Client: The target is a cyanobacterial TrmB N-terminal domain-containing transcription regulator: MKIPPRPPHSPLQDSILALLQEAPRTKQELSEILDRPASRITRALRSLLVYEKIEQQIGQEMRYRLPASNSSETVSSVSKLP

The starting binder is a nanobody: DVQLVESGGGVVQPGGSLRLSCVASGYTSSIVVLGWYRQAPGKEREKVAHIVAGIVIDYADSAKGRFTISRDESKNTVYLQMNSLRPEDTAAYYCRAYARSPSDSYWGQGTLVTVSS

Computed backbone of the complex, before any changes:
Amino acid sequence: MKIPPRPPHSPLQDSILALLQEAPRTKQELSEILDRPASRITRALRSLLVYEKIEQQIGQEMRYRLPASNSSETVSSVSKLP
Amino acid sequence: DVQLVESGGGVVQPGGSLRLSCVASGYTSSIVVLGWYRQAPGKEREKVAHIVAGIVIDYADSAKGRFTISRDESKNTVYLQMNSLRPEDTAAYYCRAYARSPSDSYWGQGTLVTVSS
Repeated sequence: MKIPPRPPHSPLQDSILALLQEAPRTKQELSEILDRPASRITRALRSLLVYEKIEQQIGQEMRYRLPASNSSETVSSVSKLP
Repeated sequence: DVQLVESGGGVVQPGGSLRLSCVASGYTSSIVVLGWYRQAPGKEREKVAHIVAGIVIDYADSAKGRFTISRDESKNTVYLQMNSLRPEDTAAYYCRAYARSPSDSYWGQGTLVTVSS
């Protein structure tokens, strides 16, 4: 059984993924880089989390990152938001 | 630490075409977003098109199908090809870069595009 395909394209989601390929980033950083309201960034991040395209990185600030490899000790295993 | 200079604006009739250029200089290796905004008189600045991480292109709905953003691989230059221009495209067009060191937006001086009969 396959995970449902991600929703019809969103250039915003693709932009987020491209930026996260470079480094983990906070919601505030993504909002500033992409010049999009934090609410739009939040919606896009929630979708990417639901489809497991990104993970949360817990620290002093919540950051987002691309999924780690299947080697042990990935922080992503604890970070899924609706 | 990043400087942007736009050119290519002018007066053109409806249906015409213009190509805008934006040359980046300074610490250009830190740029993560490069693109175009516009601001018509009495309106808020709006995004037109940008390139994220050098590969993802995002167009505003008003630009899709008529405008093409591109980047010169050997130069720090981004272009906006504007075709089928309409009077509502009249605006000052600004180049924007977002750089990560220091983390901030950088803007050009703008180039004026006027579309009228």

Where do they meet?

Consultant: On a mostly helical patch of the target. P11, A18, L19, I33 and L34 offer nonpolar surface, with S15 among them and charges from D14, E22, R25, E32, D35 and R36. Numbering is sequential along each chain, not an antibody scheme. Structures and outcomes alike are computed, not measured, with each replacement judged by how its predicted interface rates.

Client: The first trial changes the binder's V to S at position 52 and V to T at position 56. What happens?

Consultant: The calculation strongly disfavors it against the starting design, our baseline. In CDR2, V52 rests on the target's S15, L19 and L34, and V56 on its D14 and S15. The variant finds no reliable placement. Added polarity may hurt, but neither replacement is isolated.

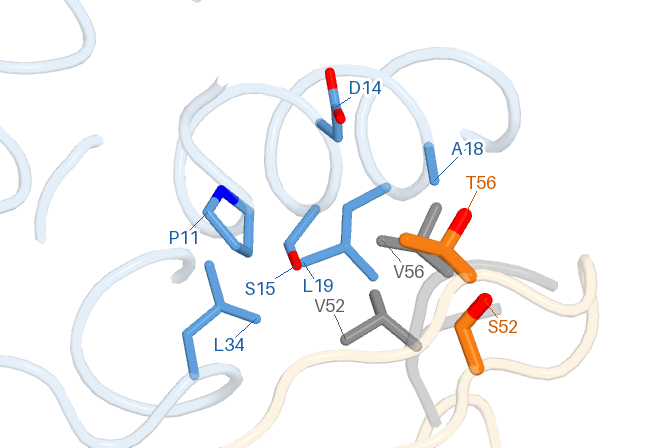
V to S at position 52 and V to T at position 56, overlaid on the earlier pose near target D14, S15, L19 and L34, with old side chains gray, new ones orange and target residues blue. The close-ups each come from a single predicted structure, whose polar contacts are dashed; some don't hold up in repeat predictions, and the text doesn't count them.

Client: What about V to W at position 52 with Y to V at position 98?

Consultant: That pair is heavily disfavored, and its pose is uncertain. Tryptophan may crowd the space V52 occupies, while valine may fall short of the target's E32 and I33, which Y98 in CDR3 covers.

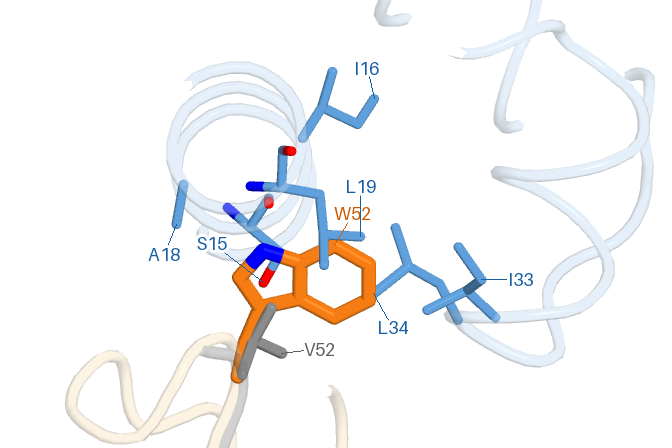
V to W at position 52, overlaid on the earlier pose near target S15, L19 and L34.

Client: And Y to F at position 98 alone?

Consultant: It too is strongly disfavored. Phenylalanine keeps the ring, yet no dependable pose emerges. The hydroxyl appears to matter, though Y98's baseline packing against target E32 and I33 doesn't explain why.

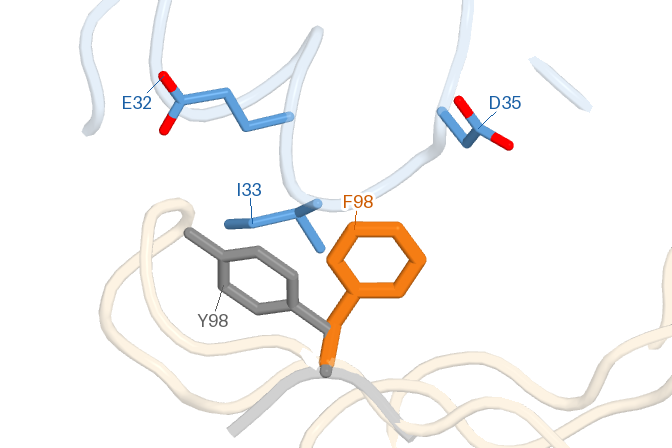
Y to F at position 98, overlaid on the earlier pose near target E32, I33 and D35.

Client: Take V to H at position 32, V to D at position 52 and R to Y at position 100.

Consultant: The calculation disfavors them by a wide margin and cannot place the binder confidently. Both valines, including V32 in CDR1, touch target L19, a poor partner for polar groups. Tyrosine also cannot reproduce R100's salt bridge to target E22. Any of these could contribute.

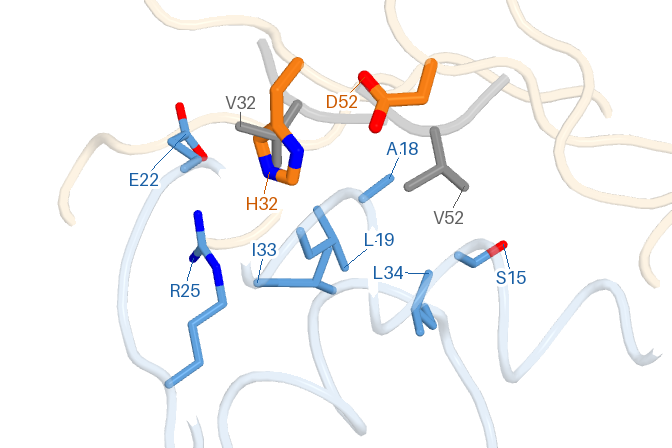
V to H at position 32 and V to D at position 52, overlaid on the earlier pose near target L19, E22 and L34.

Client: How about V to I at position 56?

Consultant: It is neither favored nor disfavored, so the baseline stays. Isoleucine lies against target D14 and S15 as valine does. Elsewhere, binder A53 leaves target A18 and R100 loses its salt bridge, without evident net cost.

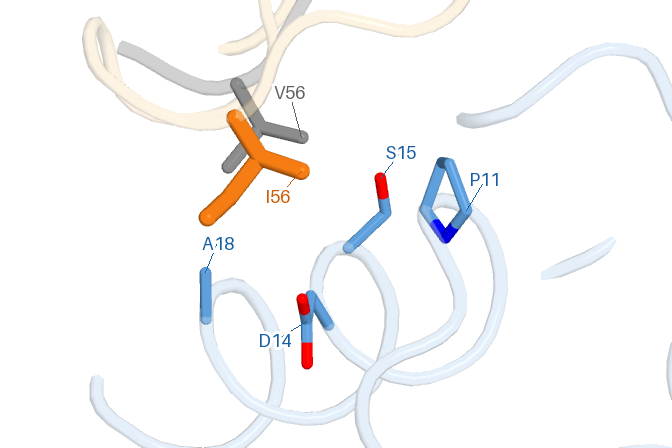
V to I at position 56 near target P11, D14 and S15.

Client: Suppose we change V to R at position 32 and D to S at position 58.

Consultant: The result is sharply disfavored, with no trustworthy pose. Arginine brings charge where valine meets target L19. D58 in CDR2 touches target P11 and pairs with R36, a salt bridge serine cannot make.

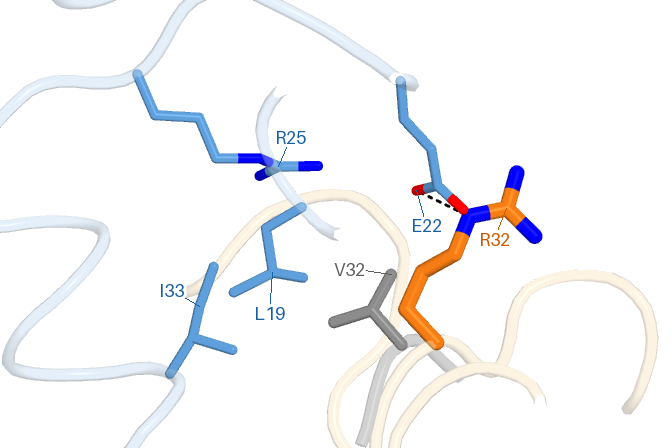
V to R at position 32 near target L19, E22, R25 and I33.

Client: What of V to R at position 52, V to T at position 56 and Y to Q at position 98?

Consultant: Strongly disfavored again, and the placement is unresolved. Both valines' packing around target S15 is at stake, as is the ring against target E32 and I33. Arginine seems awkward beside the target's leucines, but the effects are inseparable.

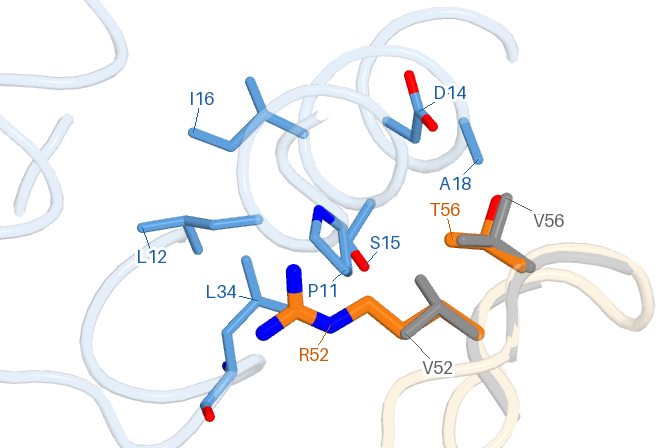
V to R at position 52 and V to T at position 56, overlaid on the earlier pose near target D14, S15 and L34.

Client: And V to F at position 56, Y to H at position 98 and R to Y at position 100?

Consultant: The calculation heavily disfavors this set, leaving the pose in doubt. It adds bulk beside target D14 and S15 and removes the charge facing target E22. Losing Y98 could be enough, given the phenylalanine result.

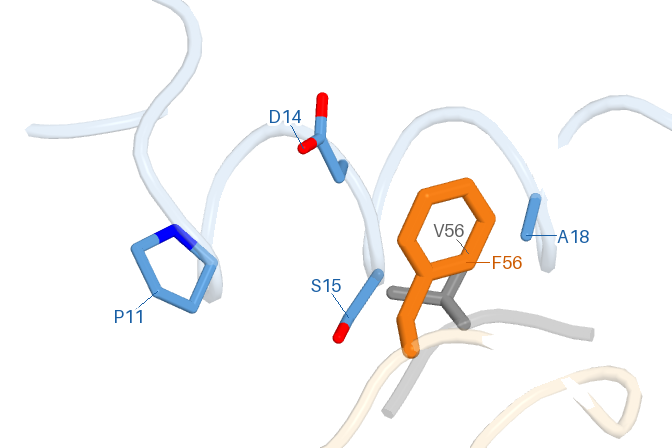
V to F at position 56 near target P11, D14, S15 and A18.

Client: What does D to R at position 104 do?

Consultant: It is favored by the calculation and becomes the baseline. Neither side chain at this CDR3 position keeps steady contact with the target. Binder H50 gains packing on target L34, while A53 loses target A18. The contacts don't really explain the gain, which might reflect overall charge or loop shape.

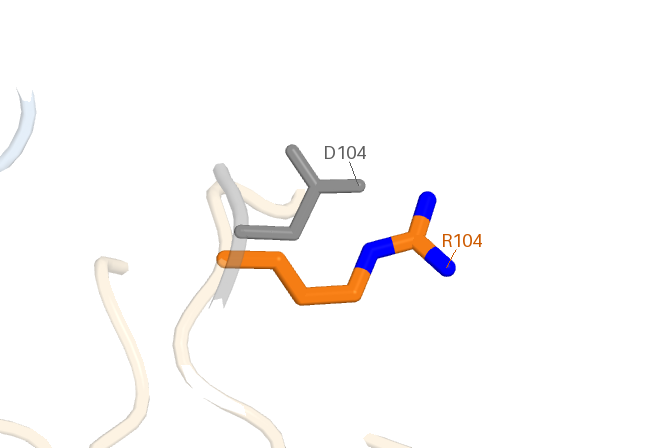
D to R at position 104, with no target residue close enough to draw.

Client: From there, consider V to I at position 32, V to A at position 52 and I to T at position 57.

Consultant: The calculation favors the trio, and all three join the baseline. Binder position 32, by now only grazing the target, settles onto its L19 and I33. A52 keeps just target S15, and position 57 brushes target P11 either way. H50 trades target L34 for a hydrogen bond to S15, A53 regains target A18, and binder V33 loses its packing on target I33. A smaller residue at 52 may let the loop reseat, though no replacement earns individual credit.

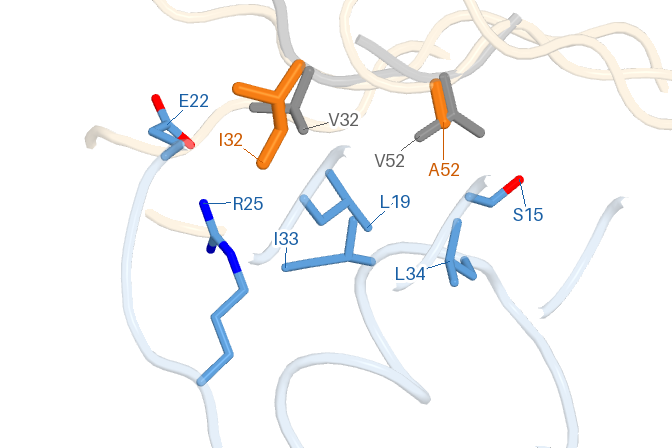
V to A at position 52 and V to I at position 32 near target S15, L19, I33 and L34.

Client: How do I to L at position 32 and A to M at position 53 fare?

Consultant: They are favored, and both carry forward as the baseline. Binder L32 keeps target I33 but gives up L19. Where alanine reaches only target A18, methionine spans A18, L19 and E22. Its long, flexible, nonpolar chain plausibly suits that helix face, although the two changes come together.

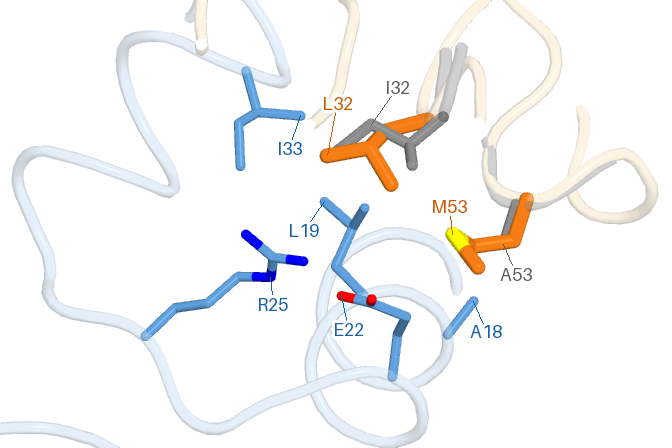
I to L at position 32 and A to M at position 53 near target A18, L19, E22 and I33.

Client: What about V to F at position 33, R to L at position 96 and R to H at position 100?

Consultant: These are strongly disfavored, and no convincing pose remains. Binder V33 only skims target L19, I33 and L34, but a ring may not fit there. Leucine cannot make R96's hydrogen bonds from CDR3 to the backbone of target E32 and I33, and histidine is a weak substitute opposite target E22.

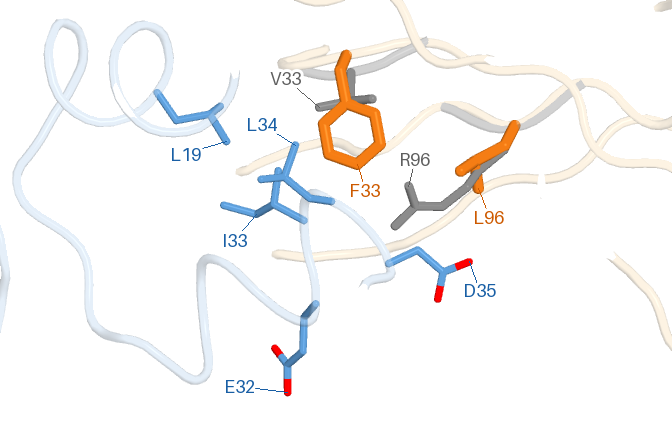
V to F at position 33 and R to L at position 96, overlaid on the earlier pose near target E32, I33 and L34.

Client: And going back from T to I at position 57?

Consultant: The calculation is essentially indifferent, so T57 stays. Both residues scarcely reach target P11, which suggests that threonine contributes little to the earlier gain.

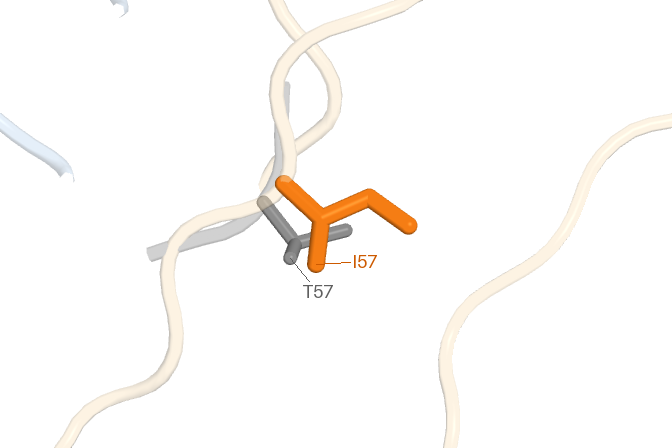
T to I at position 57, with no target residue close enough to draw.

Client: Consider V to I at position 56, T to D at position 57 and R to Y at position 100.

Consultant: The combination is heavily disfavored. I56 leaves target D14 and S15, while D57 moves onto target P11 and S15 and makes a backbone hydrogen bond with R36. Y100 exchanges the E22 salt bridge for a hydrogen bond to target R25. Despite new contacts elsewhere, H50 and A52 lose target S15 and D58 loses P11. CDR2 seems to shift into a poorer fit.

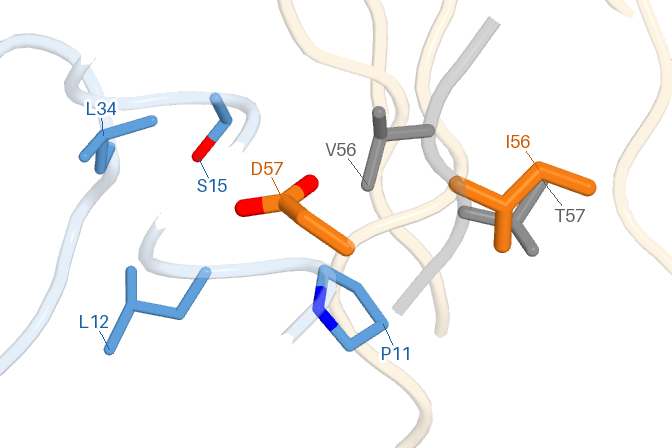
T to D at position 57 and V to I at position 56 near target P11, S15 and L34, with the old binder overlaid on the new pose.

Client: What does L to V at position 32 give?

Consultant: It is plainly disfavored by the calculation. Valine touches target L19 instead of I33, and a new hydrogen bond from Y98 to target E32 doesn't compensate. With M53 already covering L19, leucine's reach to I33 is probably more useful.

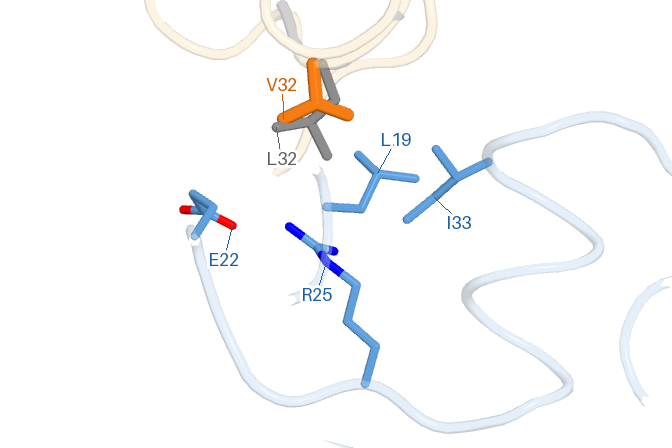
L to V at position 32 near target L19 and I33.

Client: And V to D at position 33, M to L at position 53 and A to S at position 99?

Consultant: The calculation strongly disfavors them. Binder D33 puts a charge beside the target's nonpolar I33 and L34, which may be costly. L53 keeps target A18 and L19 but misses E22, and position 99 has no steady contact either way. H50 loses its bond to target S15, although binder L32 gains target L19 and R96 gains target D35. No single cause is established.

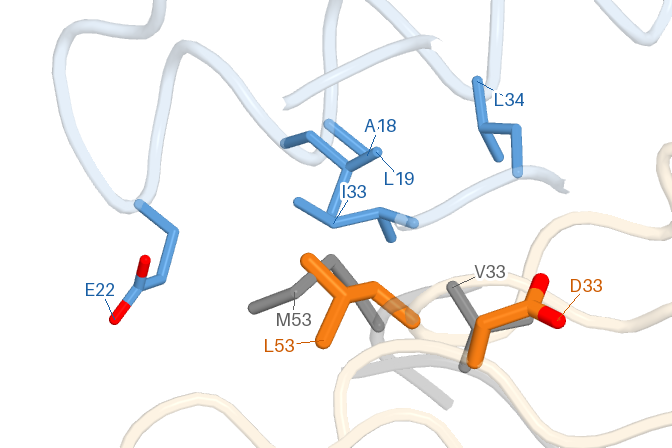
M to L at position 53 and V to D at position 33 near target A18, L19, I33 and L34.

Client: Which design comes out best?

Consultant: The baseline carrying L32, A52, M53, T57 and R104. It is strongly favored over the start, with a confidently predicted interface: DVQLVESGGGVVQPGGSLRLSCVASGYTSSILVLGWYRQAPGKEREKVAHIAMGIVTDYADSAKGRFTISRDESKNTVYLQMNSLRPEDTAAYYCRAYARSPSRSYWGQGTLVTVSS

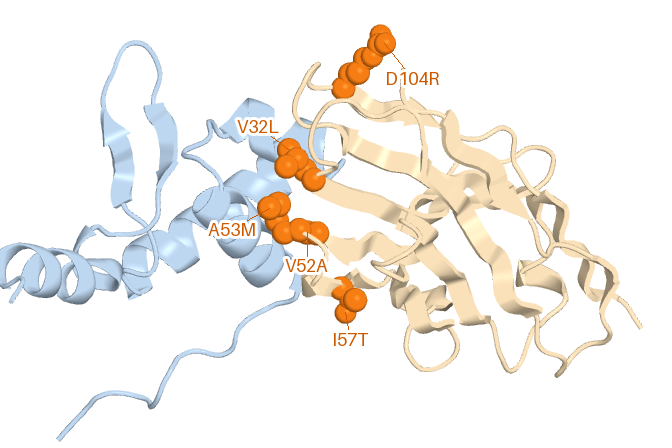
The final complex, with the target pale blue, the binder pale orange and side chains that differ from the start as orange spheres.

Client: So what does this target want from a binder?

Consultant: The predictions favor nonpolar cover for its helices: leucine at binder position 32 against target I33, methionine at 53 across A18, L19 and E22, small alanine at 52, and valine or isoleucine at 56. Tyrosine at 98 appears important, and R104 helps without direct contact.

The best model also keeps polar partners: H50 with target S15, D58 with R36, R100 with E22, R96 with the backbone of E32 and I33, and framework residues Y37 and K47 with D35 and the backbone of L34. These are never tested singly.

The predictions argue against F at 98 and against returning to V at 32. Less certainly, since they appear only in combinations, they discourage charged residues at 32, 33 and 52, bulky rings at 33, 52 and 56, and removing the charges at 58, 96 and 100.